User: How does a nanobody grip a surface that is greasy and charged at once? The target here is a YjcQ family protein from Priestia. The site is built around strands where valine, leucine and methionine sit among lysines and a glutamate, with a helix and loops alongside. Greasy side chains need cover from water, while charged ones need partners.
Target sequence: MNREKIRYSILKEIDNGNRPLHTEYEITQNEFCDIIQNFIDEGLLANAKVERMGSNKRVALIKGSRVTTEGKEYLSKNTAWSKAYSLAKEIRDWVK
Starting nanobody: QVQLQESGGGLVQPGGSLRLSCAASGTWERKLHKGWYRQAPGKERELVASISAETFSSYAESVEGRFTISRDNVKNTLYLQMNSLKPEDTAMYYCRDLEMQSWGQGTQVTVSS

Here is the predicted structure of the unmutated complex.
């Protein structure tokens, strides 16, 4: 499992102005929501929310979100992944 | 502010169907997730269906396979098709933009034999 690469990729896509879906990473919606909630808790992502749906599901509300200064520092400090991310582009290849 | 008007509720027998509608007056932000909540007496509101700007829909497990959410961005209208209704679906149903704070008045759905 390449969770650190998935985590990096999601934040990088949001910083690029994209709004990725969990299906692009072959993870569950709940796993995606865990990642988004962690970004919120760590101060890496602003103006985002994770909302409950029923008893066992959640929805990540990231359309109006932005990557914080701390989030941009996180992205810059992971330079090796930044280069690999740019070369791969295919999420399946990147996370394997 | 955006005002939301839910309609289409009513009394139905178990196994029946209803189609709820949600009309928005004012600004209807197409990029926001839309959704249907419900609230049974004495319970908290719960999100039961959502749809993204890219028309990806998601459902609470209790309604998956029976409810279908859809949107018409030309008419600024959100729909909830409710099939195979059960008594536990009895609730006041609300639509909203999930990233906004506003609530409509709701529409009552009662499933009773």
Numbering simply runs along each chain, not by an antibody scheme. What should I keep in mind as we go through the edits?

Advisor: Structures and binding effects alike are computed here, not measured. Each mutant is compared with the baseline, the best design so far. At the outset that is the starting nanobody, whose placement on the target is itself uncertain.

User: Begin in the third binding loop, CDR3, with L to M at position 98. What does this edit do?

Advisor: It comes out ahead in the prediction, so M98 joins the baseline. In the mutant, M98 lies against the target's V59 and L61, two greasy strand residues. Methionine is long, flexible and nonpolar, which probably suits that patch. The starting pose is too uncertain to show what L98 was doing, so the comparison stops there.

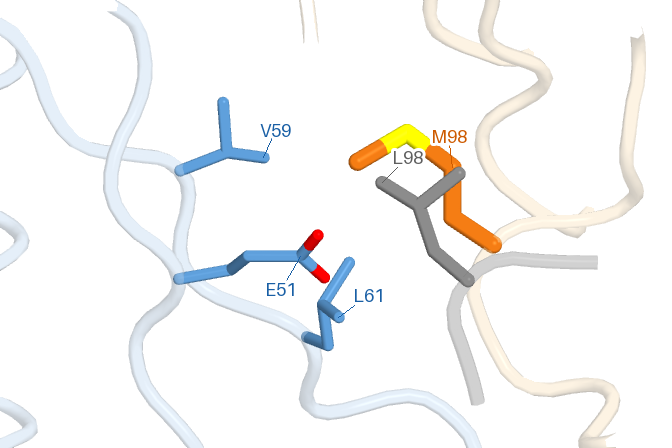
L98M in CDR3, with the old side chain in gray, the new one in orange and the target's E51, V59 and L61 in blue. Here and below, any dashes link polar atoms that lie close in one sampled model; the description keeps to bonds found in a majority of the models.

User: The next mutant carries three edits: S to M at position 50 and E to L at position 54, both in CDR2, and E to W at position 99 in CDR3. How does it fare?

Advisor: A large predicted loss; the baseline stays. Before the edits, S50 only grazes the target's M53 and V59, and E54 lies against L21. E99 rests on L61 and K63, and its side chain hydrogen-bonds to the backbone of I62 and K63. The mutant has no reliable pose, so its new contacts can't be read. Losing two acids beside a lysine-bearing surface may hurt, but the three edits can't be told apart.

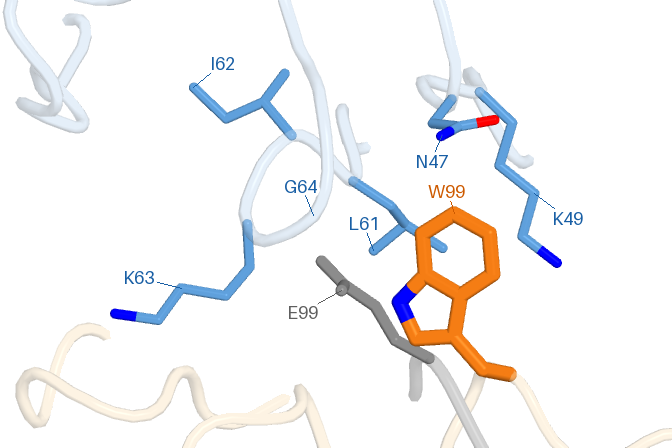
E99W in CDR3, near the target's N47, K49, L61, I62, K63 and G64.

User: What about S to P at position 57, in CDR2?

Advisor: Binding is predicted to be about the same, and the baseline keeps S57. Neither side chain makes a steady contact with the target, which probably explains the small effect. Nearby, the binder's F56 loses its contact with the target's H22, at no clear cost.

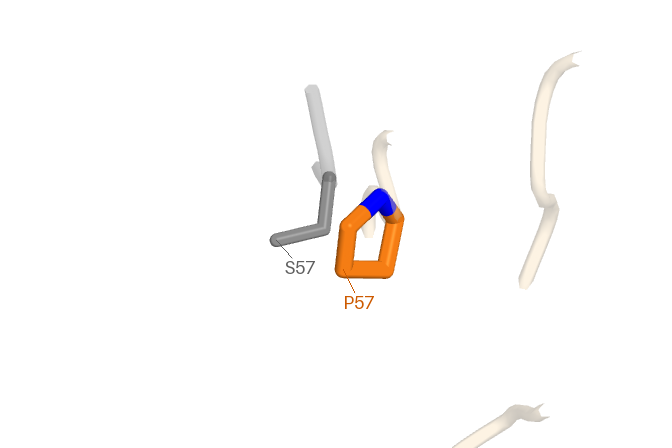
S57P in CDR2, where no target residue is close enough to be drawn.

User: And one position along, S to T at 58?

Advisor: The prediction hardly moves, so S58 stays in the baseline. S58 sits against the target's M53. T58 keeps that contact and adds a hydrogen bond to Q29, while the backbone of M98 gains one to K49. These extra bonds bring no clear predicted benefit, and the contacts don't say why.

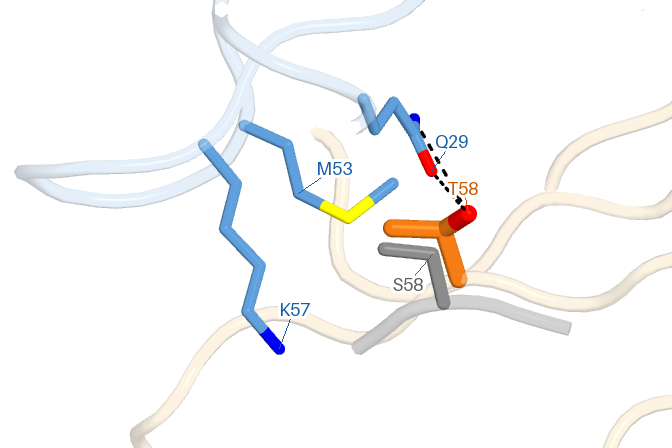
S58T in CDR2, beside the target's Q29, M53 and K57.

User: Now three edits together: K to L at position 34 in CDR1, with S to I at position 52 and F to I at position 56 in CDR2. What happens?

Advisor: The trio is predicted to boost binding, and all three edits enter the baseline. Position 34 has no steady target contact before or after. S52 has none either, but I52 lies against the target's R19. At 56, phenylalanine rests on H22, whereas isoleucine reaches L21 and T23. Elsewhere, the binder's L47 now covers V59 and R96 forms a salt bridge with E51, though L32 leaves K63. Added greasy contact in CDR2 may help, but this mutant can't divide the credit.

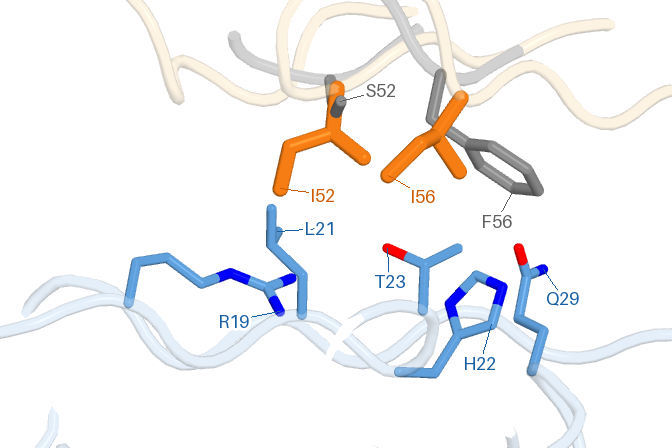
F56I and S52I in CDR2, with the target's R19, L21, H22, T23 and Q29.

User: Suppose position 52 alone changes, from I to S, with the other edits kept. Does that matter?

Advisor: Very much: it brings a large predicted loss, and I52 remains in the baseline. Serine loses the isoleucine's contact with the target's R19, and the binder's H33 and L47 both come away from V59. Serine is probably too small and polar to replace that nonpolar contact. This mutant isolates the position, so I52 matters in this baseline.

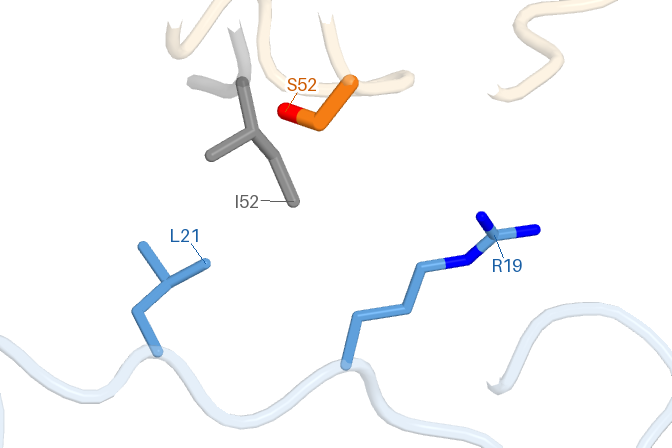
I52S in CDR2, facing the target's R19 and L21.

User: Back to position 50 in CDR2, this time S to T. Any effect?

Advisor: None to speak of in the prediction, and S50 is kept. Serine and threonine both touch the target's M53 and V59 only lightly. The two are similar in size and polarity, which fits the even result.

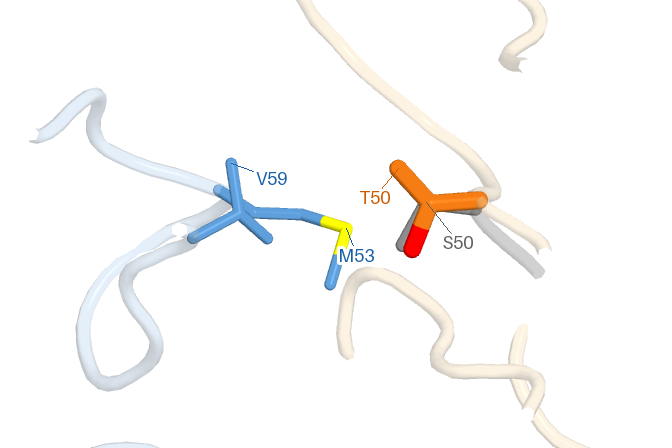
S50T in CDR2, near the target's M53 and V59.

User: And S to K at that same position?

Advisor: This edit is predicted to diminish binding severely, so the baseline again keeps S50. The light contacts with M53 and V59 give way to a pose too uncertain to interpret. A likely reason is that lysine brings length and a positive charge to a spot bordered by nonpolar target residues. Threonine, small and uncharged, causes no such trouble.

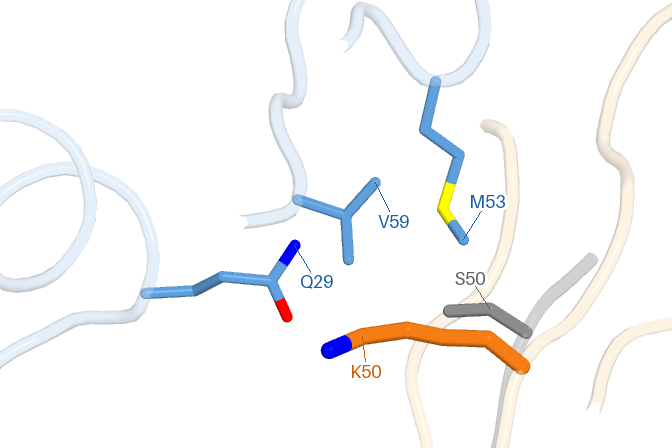
S50K in CDR2, beside the target's Q29, M53 and V59.

User: Next, Y to S at position 59, near the end of CDR2. What does trimming that large ring do?

Advisor: Very little: the mutant ranks level with the baseline, which keeps Y59. The position's contact is a hydrogen bond from the binder's backbone to the target's K57, and it is present with either residue. That may be why the side chain can shrink so freely.

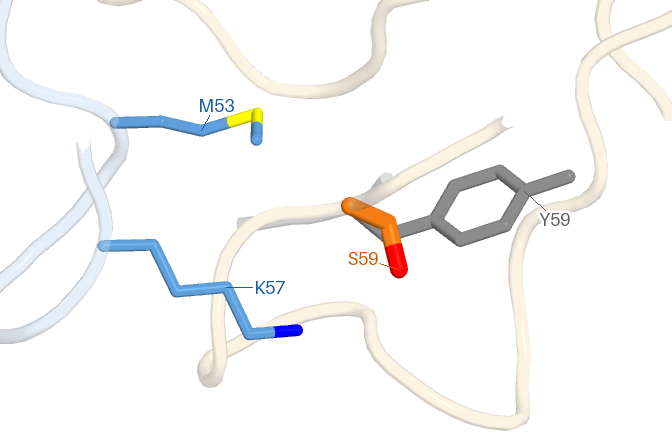
Y59S in CDR2, near the target's M53 and K57.

User: What if Y59 becomes M instead?

Advisor: That mutant comes out behind in the prediction, and Y59 stays. The backbone hydrogen bond to K57 survives here too, so the listed contacts don't explain the loss. They show only that keeping this bond isn't enough.

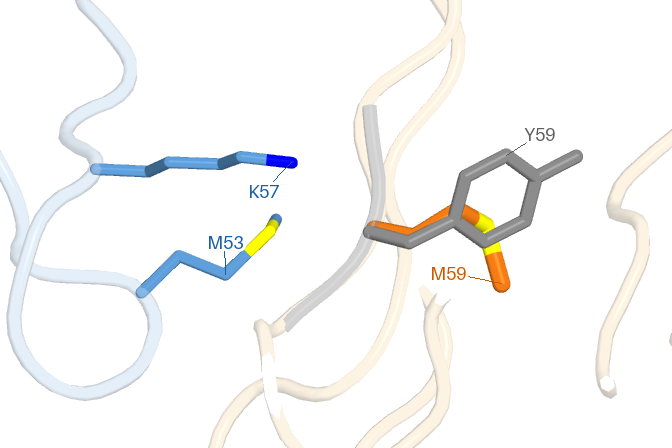
Y59M in CDR2, near the target's M53 and K57.

User: In CDR3, consider E to D at position 99. The charge is the same and the side chain one carbon shorter. How does it do?

Advisor: It gives a large predicted gain, and D99 enters the baseline. Both acids form a salt bridge with the target's R19 and lie against K63. Aspartate gives up glutamate's contact with L61 and its hydrogen bonds to the backbone of I62 and K63. In exchange, the binder's K31 rests on R19 and bonds to it through its backbone, and Q101 hydrogen-bonds to K49, though H33 leaves V59. The shorter acid perhaps lets the neighboring loops settle better while keeping the charge pairing.

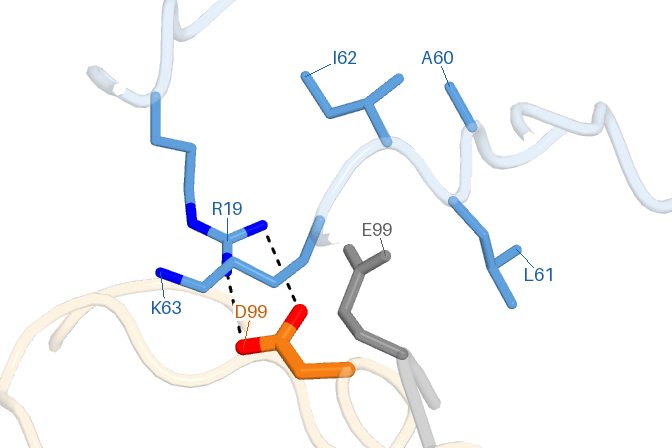
E99D in CDR3, with the target's R19, A60, L61, I62 and K63.

User: Another triple: I to L at position 56 and S to A at position 58 in CDR2, plus D to G at position 99 in CDR3. What is the result?

Advisor: A severe predicted loss, with the baseline unchanged. L56 still covers the target's L21 but trades T23 for H22. A58 keeps M53 and loses the hydrogen bond to Q29 that S58 makes in this baseline. G99 has no side chain to pair with R19 and only brushes K63. New salt bridges, K31 with E24 and D97 with K63, don't rescue the mutant, while I52 leaves R19 and Q101 loses K49. Losing the acid at 99 is a plausible cause, but the edits came together.

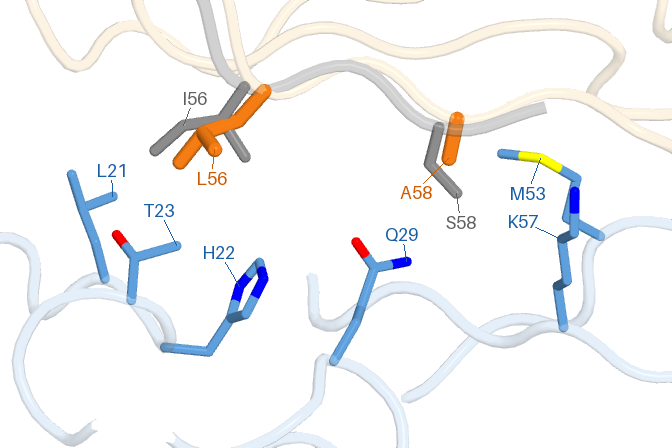
I56L and S58A in CDR2, with the target's L21, H22, T23, Q29, M53 and K57.

User: CDR1 next: H to L at position 33. Does a greasier residue help there?

Advisor: No, it is a predicted loss, and H33 stays. Histidine has only slight contact with the target's R19, V59 and A60, while leucine lies firmly against V59 and L61. Yet the binder's Q101 loses both its hydrogen bond to K49 and its contact with L61. Leucine may be taking over space that Q101 was using, so the greasy contact gained comes at a price.

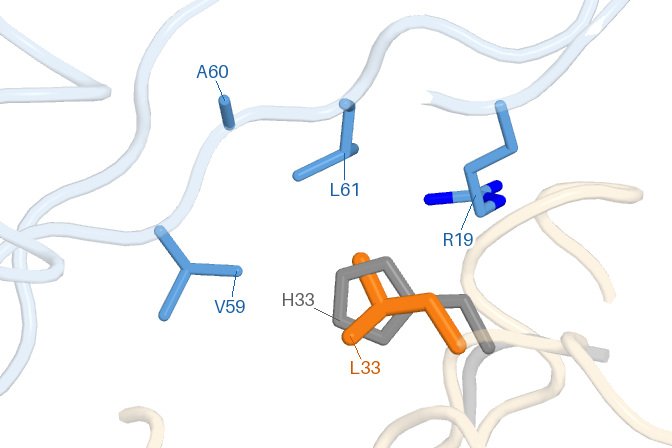
H33L in CDR1, near the target's R19, V59, A60 and L61.

User: Then D to L at position 99, on its own?

Advisor: Binding is predicted to drop sharply, so D99 holds its place. Leucine rests on the target's L61 and K63, but it can't form aspartate's salt bridge with R19. H33 gains L61 and Y37 gains E51, while K31's backbone bond to R19, L47's contact with V59 and I52's with R19 all disappear. The missing negative charge is the likeliest reason, as added greasy contact doesn't make up for it.

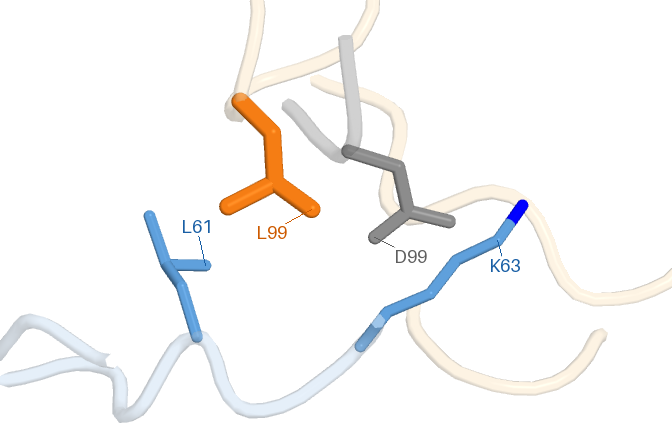
D99L in CDR3, with the old binder laid onto the new pose and the target's L61 and K63 shown.

User: Three more edits at once: E to Q at position 29 in CDR1, I to R at 56 in CDR2, and R to K at 96 in CDR3. How do they fare?

Advisor: Far behind in the prediction; none is carried forward. E29 makes faint contact with the target's K63, and Q29 makes none that is steady. R56 keeps L21 but loses T23. K96 matches R96, with a salt bridge to E51 and the same like charge near K49. K31 and I52 also leave R19, and Q101 loses K49. Putting a charge at 56, where isoleucine had nonpolar contact, may be costly, but no single edit can be blamed.

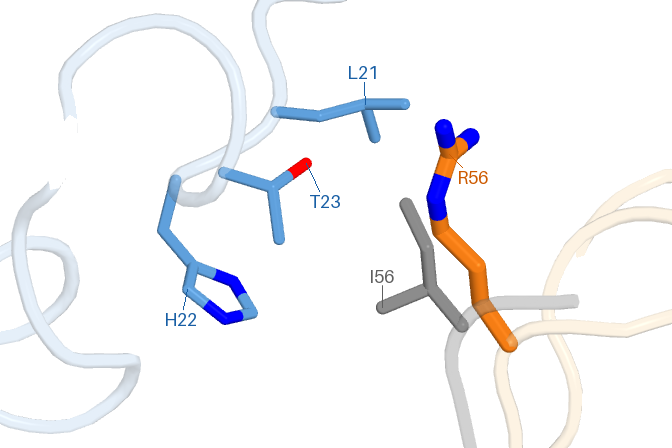
I56R in CDR2, with the target's L21, H22 and T23.

User: And H to F at position 33 in CDR1, I to L at 52 in CDR2, and D to H at 99 in CDR3, all in one mutant?

Advisor: Another large predicted loss, and the baseline stands. F33 lies against the target's L61. L52 has no steady contact, whereas I52 rests on R19 and L21. H99 touches L61 and K63, and its side chain hydrogen-bonds to the backbone of K63, but the salt bridge with R19 is gone. So are L47's contact with V59, A60's with M53 and R96's salt bridge with E51. Losing the acid may matter most, though the edits can't be separated.

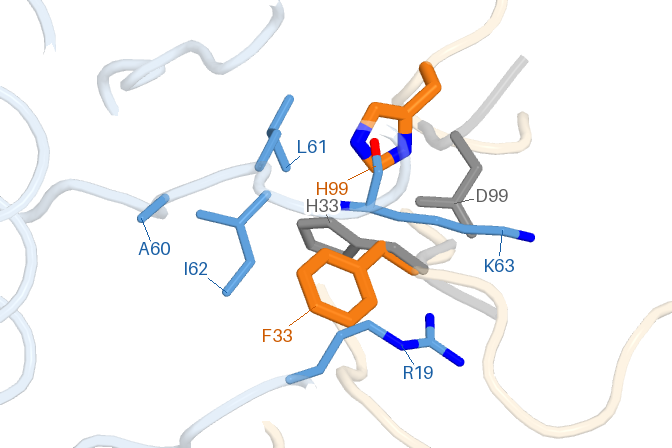
D99H and H33F, with the old binder laid onto the new pose and the target's R19, A60, L61, I62 and K63 shown.

User: Which design does that leave in front?

Advisor: The baseline holding L34, I52, I56, M98 and D99, which is predicted to bind far better than the starting nanobody.
Final nanobody: QVQLQESGGGLVQPGGSLRLSCAASGTWERKLHLGWYRQAPGKERELVASIIAETISSYAESVEGRFTISRDNVKNTLYLQMNSLKPEDTAMYYCRDMDMQSWGQGTQVTVSS

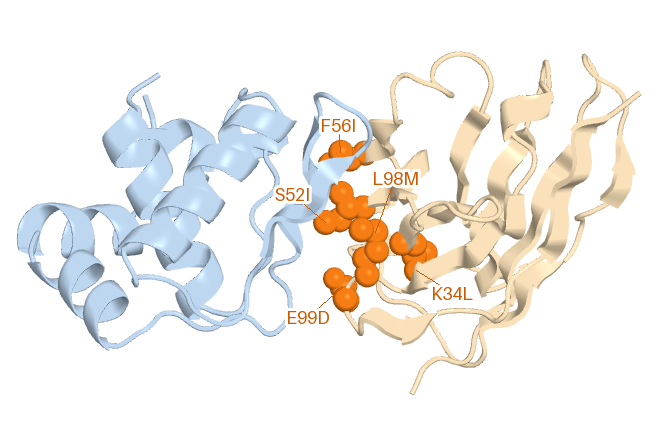
The whole final complex, with the target in pale blue, the binder in pale orange and the side chains that differ from the start as orange spheres.

User: So what does this target want from a binder?

Advisor: The predictions favor an acid at 99, placed to pair with the target's R19 beside K63. Aspartate comes out well ahead of glutamate, and leucine alone is a large loss. Glycine, histidine and tryptophan appear only in losing groups.

They also favor nonpolar side chains at three places. I52 covers R19 and L21, and serine there is costly. M98 covers L61 and ranks ahead of leucine. I56 covers L21 and T23, though it was never tested alone.

Around these, position 50 is best kept small and uncharged, as serine or threonine. H33 ranks ahead of leucine, so more grease isn't always better. At 59, tyrosine and serine rank level, with methionine behind. Position 57 tolerates proline.

Other modelled contacts look worth keeping but are less tested: R96 with E51, E64 with K57, S58 with Q29 and M53, and Q101 with K49 and L61. What to avoid, then, is giving up the acid at 99 for greasy contact, putting lysine at 50, or, more tentatively, putting arginine at 56.